User: This nanobody is designed against an EndoU domain-containing protein from Glycomycetaceae. How does it sit?

Target: MNKPHNVSWSDLLHIVHGDPDNERKGGHMHGTGRPGKTEFPASWDEEDIAQALRAVATSPAVTHERPRGNWFADGQHRGVTIRAVVRSNGSIEAGWPLEGPGVKRNPR

Starting nanobody: QVQLVESGGGLVQAGGSLRLSCAASGSRSLTNDHGWYRQAPGKERELVAAISVTGIPTYYADSVKGRFTISRDNAKNTVYLQMNSLKPEDTAVYYCAADSHDSYEFYWGQGTQVTVSS

Structure prediction before any mutation:
Amino acid sequence: MNKPHNVSWSDLLHIVHGDPDNERKGGHMHGTGRPGKTEFPASWDEEDIAQALRAVATSPAVTHERPRGNWFADGQHRGVTIRAVVRSNGSIEAGWPLEGPGVKRNPR
Amino acid sequence: QVQLVESGGGLVQAGGSLRLSCAASGSRSLTNDHGWYRQAPGKERELVAAISVTGIPTYYADSVKGRFTISRDNAKNTVYLQMNSLKPEDTAVYYCAADSHDSYEFYWGQGTQVTVSS
């Protein structure tokens, strides 16, 4: 059995709440309101988001290696299409919902 | 928004050479890493070569090392793939991609067919 893809506490905080020093990174929890960003459905808490990212990274529908060597992994979890960014060591660096029930797109 | 247009594909005999070009346009087009990917029928699209924003090649697939060379000309906003010693196994649609590493914006070109006959 392959090792599960883990997301560190630090990376999860950035995915969910964003980086206070960089408004262009993260912040995908419902209600964060970051311009131009998508938000996970309101019913998903932090653990739901982490579980979704691990599920998509473990069984993606589509992957491709980025020019610098980490990977995009796309898949669905509970009807939401999600893109996860996976480092070469298997850890999850980032992720956000692309579309699906309850996904919100914030205006710029 | 980045638009990518590939050219230079075609039919070539094994042992021959082709040079693919990828013209990039649109906002922030000079701030991307680039990759050339290929997809043979019934197979997944794979990264074959990558180049940094600054023009330093960062990746070659083992199957193309020593035969393919990626380069870029930022004055022309164009990325190249020089393909030498072509083999029938290189037959695929080749796609240029642009990747804004820090913002996770990724763009594909339309693809150009390369067919290597024996």
């Amino acid at each position: 059995m392959n090792k599960p893809h883990n997301v560190s506490w630090s990376d999860l905080l950035h995915i969910v709440h964003g980086d206070p020093d960089n408004e262009r990174k993260g912040g995908h929890m419902h209600g964060t309101g970051r311009p131009g960003k998508t938000e996970f459905p309101a019913s998903w808490d932090e653990e739901d988001i982490a579980q979704a990212l691990r599920a998509v990274a473990t069984s993606p529908a589509v992957t491709h290696e980025r020019p610098r060597g980490n990977w995009f992994a796309d898949g669905q979890h509970r009807g939401v299409t999600i893109r996860a960014v996976v480092r070469s060591n298997g850890s999850i660096e980032a992720g956000w919902p692309l579309e699906g029930p309850g996904v919100k797109r914030n205006p710029r | 928004q980045v638009q990518l247009v590939e050219s230079g594909g075609g039919l070539v005999q094994a042992g021959g050479s082709l040079r693919l070009s990828c013209a990039a346009s649109g906002s922030r087009s000079l701030t991307n890493d680039h990759g050339w990917y290929r997809q043979a029928p019934g197979k997944e699209r794979e990264l074959v070569a990558a180049i940094s924003v600054t023009g330093i090649p960062t990746y070659y697939a083992d199957s193309v090392k020593g035969r393919f060379t990626i380069s870029r000309d930022n004055a022309k906003n164009t990325v190249y793939l020089q393909m030498n010693s072509l083999k029938p196994e290189d037959t695929a649609v080749y796609y240029c991609a642009a990747d804004s590493h820090d913002s996770y914006e990724f763009y594909w070109g339309q693809g150009t067919q390369v067919t290597v006959s024996s």

Model: All structures and outcomes here are model predictions, not experimental results. Numbering is sequential along each chain, not by an antibody scheme.

In the nanobody's CDR3, Tyr104 lies against target Arg66, Phe72, Val85, Glu93, Ala94 and Trp96, hydrogen bonding to Glu93. Phe106 rests on target His64 and Phe72, and His101 touches target Arg68 and makes a backbone hydrogen bond to Arg66. Binder Asp99 and Asp33, the latter in CDR1, form salt bridges with target Arg66 and Arg68 respectively. Framework residues Tyr37, Leu47 and Trp108 meet target His64 and Glu65.

User: What does Asp102Arg + Tyr104Ser + Phe106Tyr do to the nanobody?

Model: This mutant is far less likely to bind, by the model, and has no reliable pose. Serine probably cannot cover the largely hydrophobic patch under Tyr104, and Arg102 may repel nearby target Lys25.

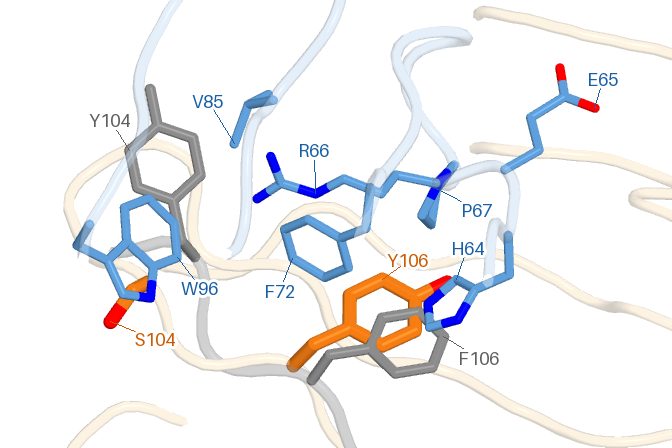
Tyr104Ser + Phe106Tyr near target His64, Phe72 and Trp96, with old side chains gray, new ones orange and target residues blue. Throughout, dashed lines are the polar contacts of just the one model drawn; the text follows the consensus of the predictions, so the two can differ.

User: And Asp33Asn + Tyr59Glu + Tyr104Asp?

Model: Predicted binding becomes much less likely, with no dependable placement. Asn33 lacks the charge that pairs with target Arg68, while Asp104 would bring a negative charge near target Glu93. Either could hurt.

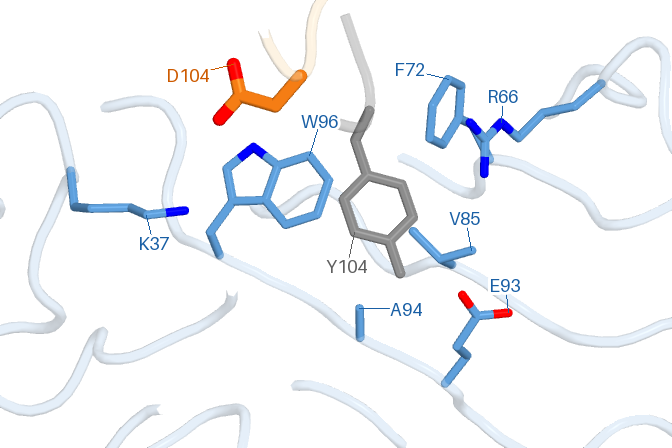
Tyr104Asp, overlaid on the starting pose, with target Phe72, Glu93 and Trp96.

User: What about Arg28Trp + Asp33Glu + Phe106Leu?

Model: The model rates it far less likely to bind and cannot place it confidently. Glu33 keeps its charge, but the extra length may misalign the salt bridge to target Arg68. The other two substitutions could also contribute.

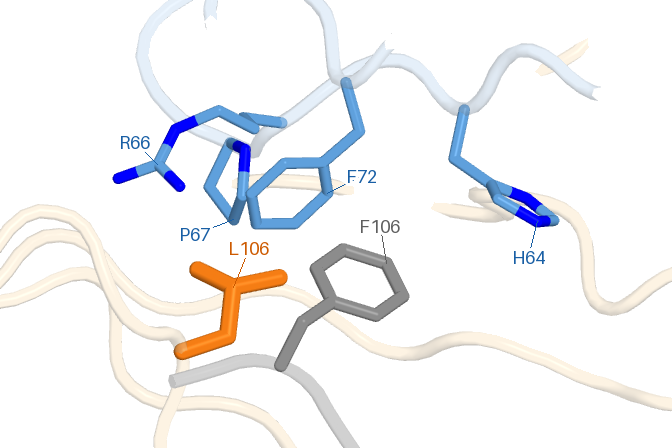
Phe106Leu beside target His64 and Phe72.

User: His101Pro + Tyr104Thr + Phe106Tyr?

Model: Its predicted chance of binding falls steeply, and the pose is uncertain. Proline may distort the backbone that bonds to target Arg66, and threonine offers target Phe72 and Trp96 no ring.

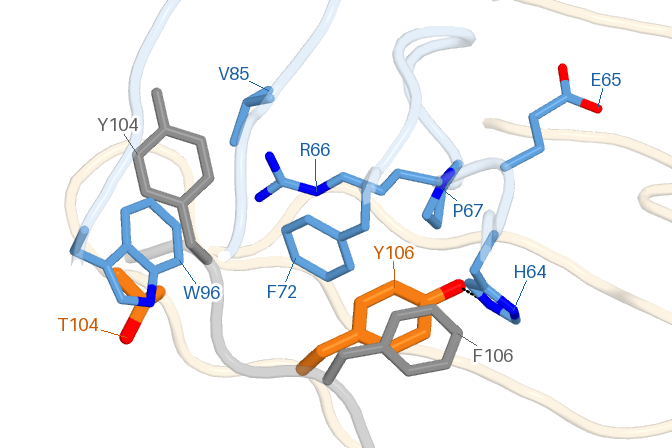
Tyr104Thr + Phe106Tyr with target His64, Phe72 and Trp96.

User: How does Arg28Asp + Thr58Asn + His101Glu fare?

Model: It is less likely to bind, by the model. Asp28 turns a like-charge encounter with target Arg24 into a salt bridge, and Glu101 pairs with target Lys25 and Arg68. However, Glu101 loses the backbone bond to target Arg66 and sits near target Glu93, costs that may outweigh those gains.

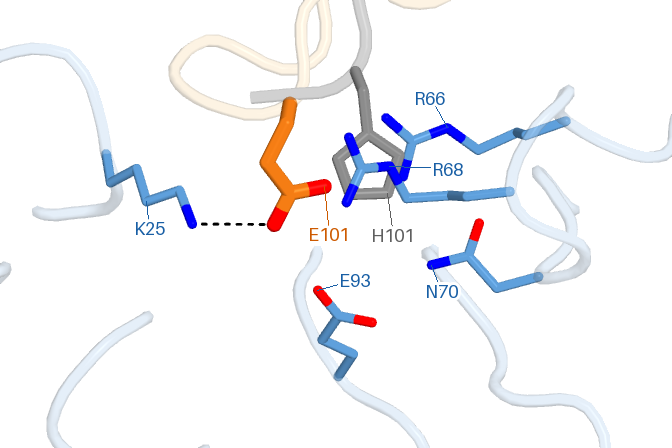
His101Glu among target Lys25, Arg68 and Glu93.

User: Asp33Gln + His34Ile + Tyr104Val?

Model: Binding is much less likely in the prediction, which settles on no pose. Gln33 cannot form the salt bridge with target Arg68, and valine, though hydrophobic, is probably too short to replace Tyr104.

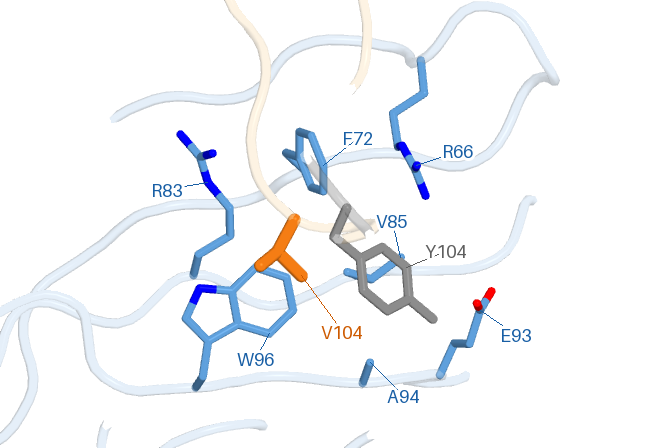
Tyr104Val, overlaid on the starting pose, with target Phe72, Val85 and Trp96.

User: What happens with Gly35Asn + Asp99Ile + Tyr104Glu?

Model: The mutant is far less likely to bind, by the model, with no trustworthy arrangement. Target Arg66 would lose both its acidic partner, Asp99, and the ring lying against it, a plausible double cost.

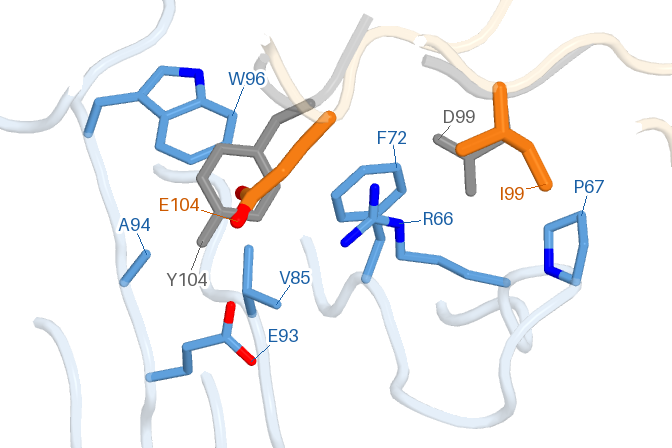
Tyr104Glu + Asp99Ile, overlaid on the starting pose, around target Arg66 and Glu93.

User: And Asp33Phe + His101Arg + Tyr104Thr?

Model: The modelled likelihood of binding drops sharply, leaving no clear pose. Target Arg68 loses its salt bridge to Asp33 and would face a positive Arg101, which may compound the loss of the ring at binder position 104.

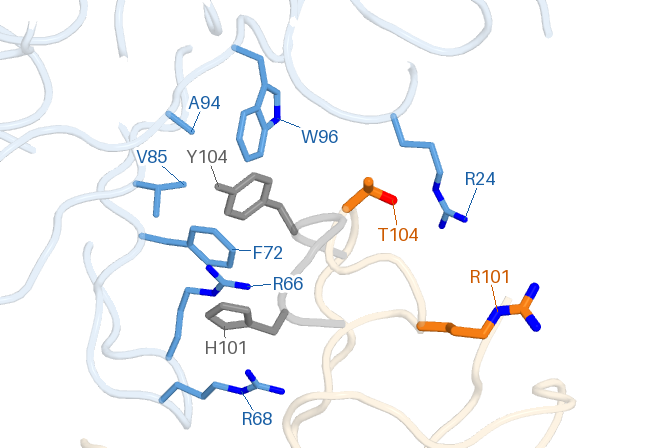
Tyr104Thr + His101Arg, overlaid on the starting pose, near target Arg66, Arg68 and Trp96.

User: Thr31Ile + His101Arg + Tyr104Ser?

Model: By the model, it is much less likely to bind, and its placement is unresolved. Thr31 has no lasting target contact, so suspicion falls on the small Ser104 and on Arg101 beside target Arg68.

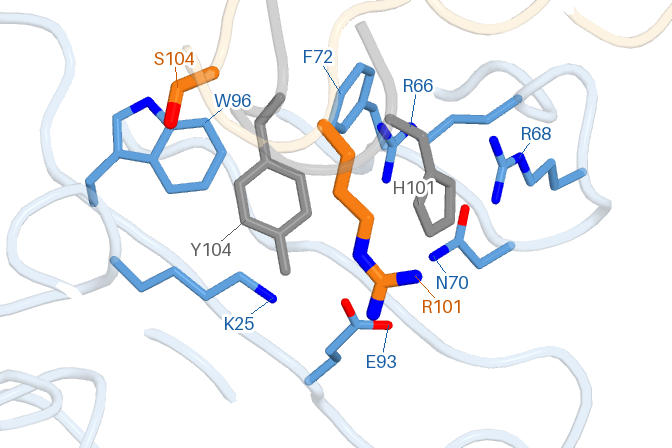
Tyr104Ser + His101Arg, overlaid on the starting pose, with target Arg68, Phe72 and Trp96.

User: What about His34Phe + Thr58Ile + Ser100Tyr?

Model: This mutant is more likely to bind, by the model, and becomes the current lead, carrying all three substitutions forward. In CDR2, Ile58 packs against target Pro67, which threonine only grazes, and a nonpolar side chain suits proline's ring. Phe34 and Tyr100, like their predecessors, only brush target Pro67 and Arg66 respectively. The new packing may explain the gain, but it is not tested alone.

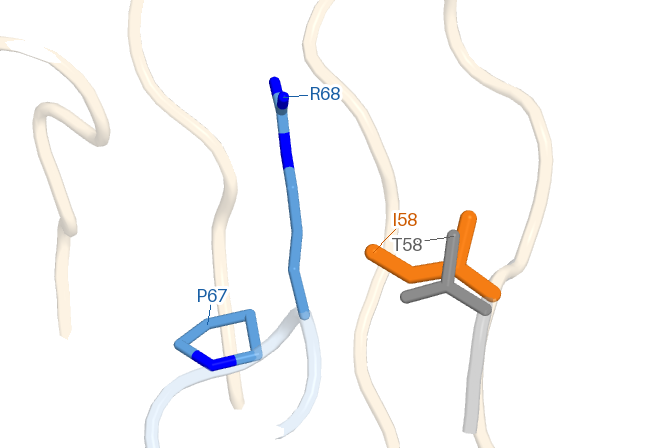
Thr58Ile beside target Pro67 and Arg68.

User: On that lead, what does Asp33Leu + Asp99Gln + Tyr104Trp do?

Model: It is predicted to be far less likely to bind, with no firm pose. The salt bridges to target Arg66 and Arg68 both lose their acids, so whether tryptophan itself fits remains open.

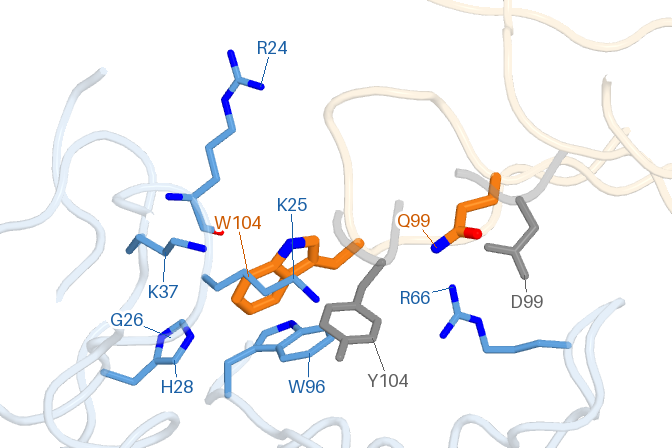
Tyr104Trp + Asp99Gln, overlaid on the lead's pose, with target Arg24, Arg66 and Trp96.

User: Ile58Pro + Tyr59Phe + Phe106Asn?

Model: The model finds binding much less likely and offers no reliable pose. Proline may bend the CDR2 segment beside target Pro67, and asparagine may be too short to reach target His64 and Phe72.

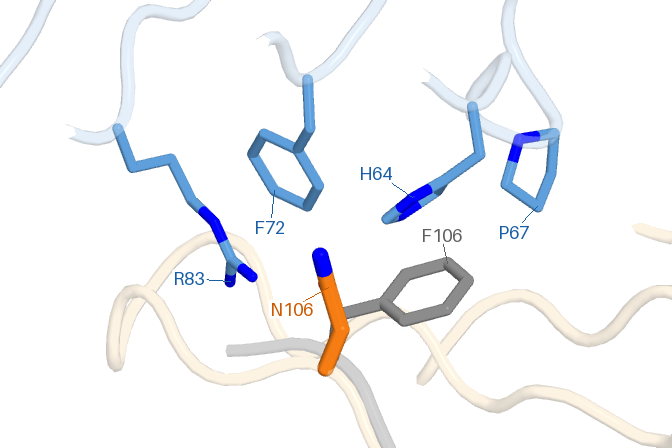
Phe106Asn, overlaid on the lead's pose, with target His64 and Phe72.

User: How about Gly35Ser + Tyr59Lys + Phe106Leu?

Model: It is about as likely to bind as the current lead, by the model, and is not carried forward. Lys59 gains a salt bridge with target Glu65, and Tyr100 a backbone bond to target Arg66. Leu106 keeps target Phe72 but loses His64, and some packing on target Arg66 and Arg68 disappears. Gains and losses may cancel.

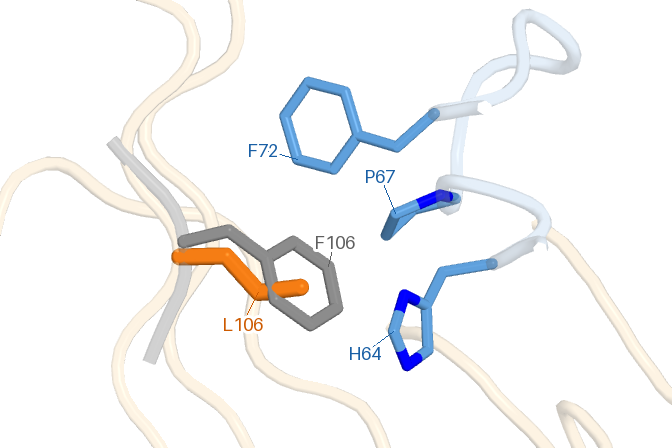
Phe106Leu with target His64, Pro67 and Phe72.

User: Ala50Ser + Tyr100Asp + His101Gly?

Model: The prediction makes it less likely to bind. Ser50 adds a hydrogen bond to the backbone of target Pro67, but Gly101 trades its contacts with target Arg66 and Arg68 for a backbone bond to Lys25. Ile58 also slips off target Pro67. A more flexible CDR3 may be shifting the fit.

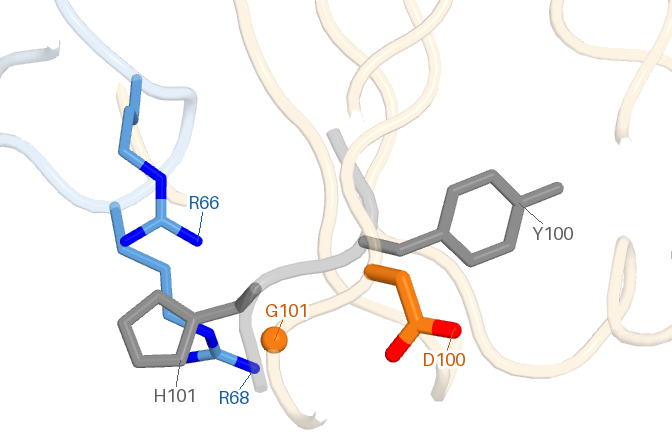
His101Gly + Tyr100Asp near target Arg66 and Arg68.

User: And Ile58Leu + Tyr104His + Phe106Gly?

Model: This one is far less likely to bind, by the model, and lacks a credible pose. Histidine keeps a ring, but Gly106 has no side chain for target His64 and Phe72, possibly leaving the site too bare.

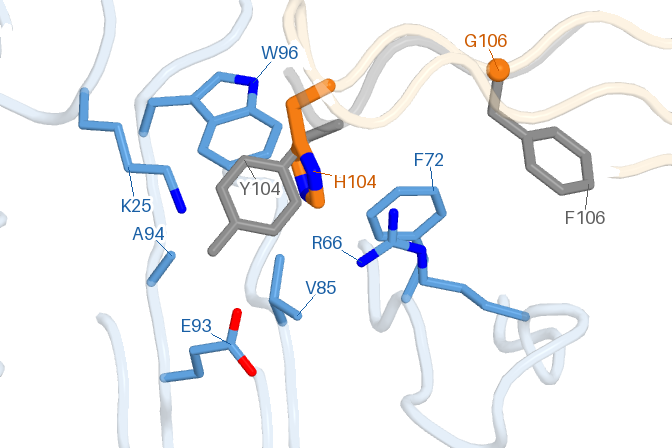
Tyr104His + Phe106Gly, overlaid on the lead's pose, with target Arg66, Phe72 and Trp96.

User: Tyr100Phe + Tyr104Ser + Phe106Tyr?

Model: Predicted binding is much less likely, and no pose stands out. The changes at binder positions 100 and 106 are conservative, so the likeliest cause is losing the ring against target Phe72 and Trp96.

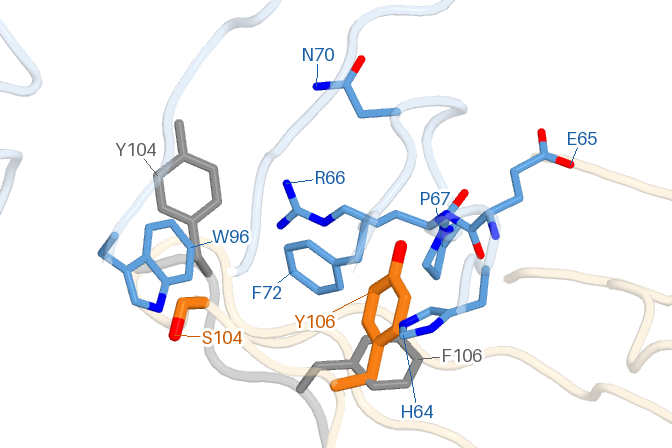
Tyr104Ser + Phe106Tyr, overlaid on the lead's pose, with target His64, Phe72 and Trp96.

User: What about Ile58Arg + Tyr100Asn + Tyr104His?

Model: The model judges it far less likely to bind, without a convincing placement. Arg58 replaces the nonpolar partner of target Pro67 and may repel target Arg68. The share of Asn100 and His104 is unclear.

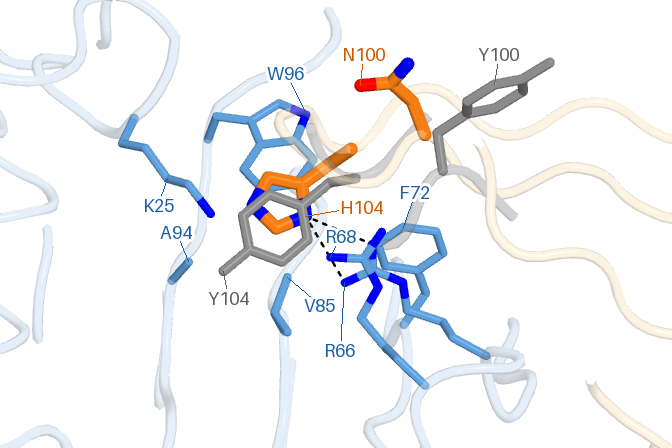
Tyr104His + Tyr100Asn with target Arg66, Arg68 and Trp96.

User: And Phe34Tyr + Tyr104His + Phe106Gln?

Model: It is more likely to bind, by the model, and becomes the current lead with all three substitutions. His104 touches the same six target residues as tyrosine, but hydrogen bonds to Arg66 instead of Glu93. Gln106 stays against target Phe72 and hydrogen bonds to His64. Tyr34 still only skims target Pro67.

Elsewhere, binder Tyr37 gains contact with target His64, Ser103 meets target Arg24, and Tyr100 makes a backbone bond to target Arg66. Since His104 also appears in two much poorer mutants, its value seems to depend on its companions.

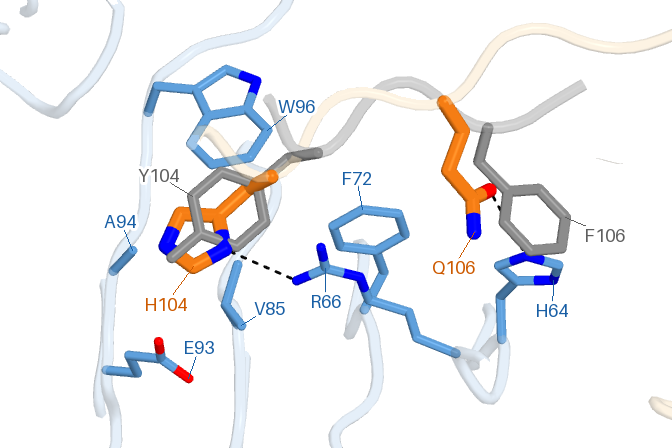
Tyr104His + Phe106Gln with target His64, Arg66, Phe72 and Trp96.

User: From there, what does Arg28Asp + Ser103Tyr + His104Gln do?

Model: Binding becomes far less likely in the model, with no dependable pose. Glutamine can hydrogen bond but lacks a ring to lay against target Phe72 and Trp96, and Tyr103 may crowd target Arg24.

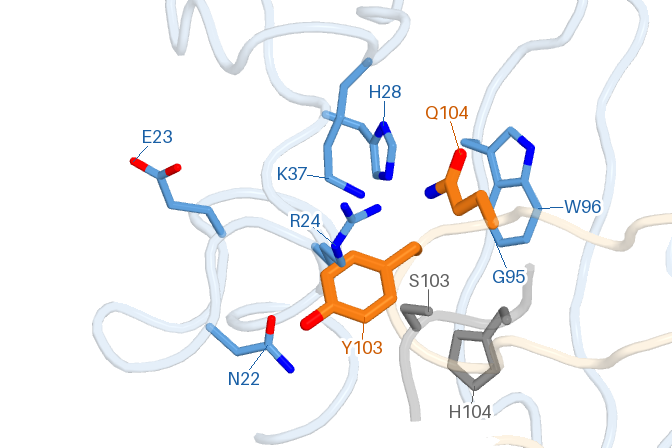
His104Gln + Ser103Tyr, overlaid on the lead's pose, with target Arg24 and Trp96.

User: Which design comes out best overall?

Model: The one carrying His34Tyr + Thr58Ile + Ser100Tyr + Tyr104His + Phe106Gln. It is more likely to bind than the start, by the model, and its predicted interface is moderately confident.

Final nanobody: QVQLVESGGGLVQAGGSLRLSCAASGSRSLTNDYGWYRQAPGKERELVAAISVTGIPIYYADSVKGRFTISRDNAKNTVYLQMNSLKPEDTAVYYCAADYHDSHEQYWGQGTQVTVSS

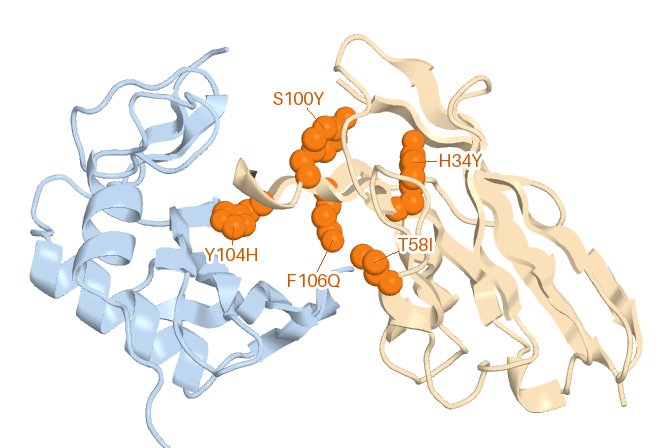
The final complex, target pale blue and binder pale orange, with side chains that differ from the start as orange spheres.

User: So what does this target want from a binder?

Model: The predictions favor a medium-sized ring at binder position 104, against target Arg66, Phe72, Val85 and Trp96: tyrosine, or histidine alongside Gln106 and Tyr34. Position 106 appears to need enough reach to touch target Phe72, with glutamine also bonding to His64.

They also favor Asp33 and Asp99 opposite target Arg68 and Arg66, His101 with its backbone bond to target Arg66, and nonpolar Ile58 on target Pro67. Binder Tyr37, Leu47 and Trp108 stay against target His64 and Glu65 in the best design, though they are never varied.

Every substitution comes with others, so individual roles remain inferences. With that caveat, the predictions argue against ringless residues at binder position 104, very short ones at 106, replacing Asp33, Asp99 or His101, and adding positive charge near target Arg68. Extra salt bridges alone do not ensure a better prediction.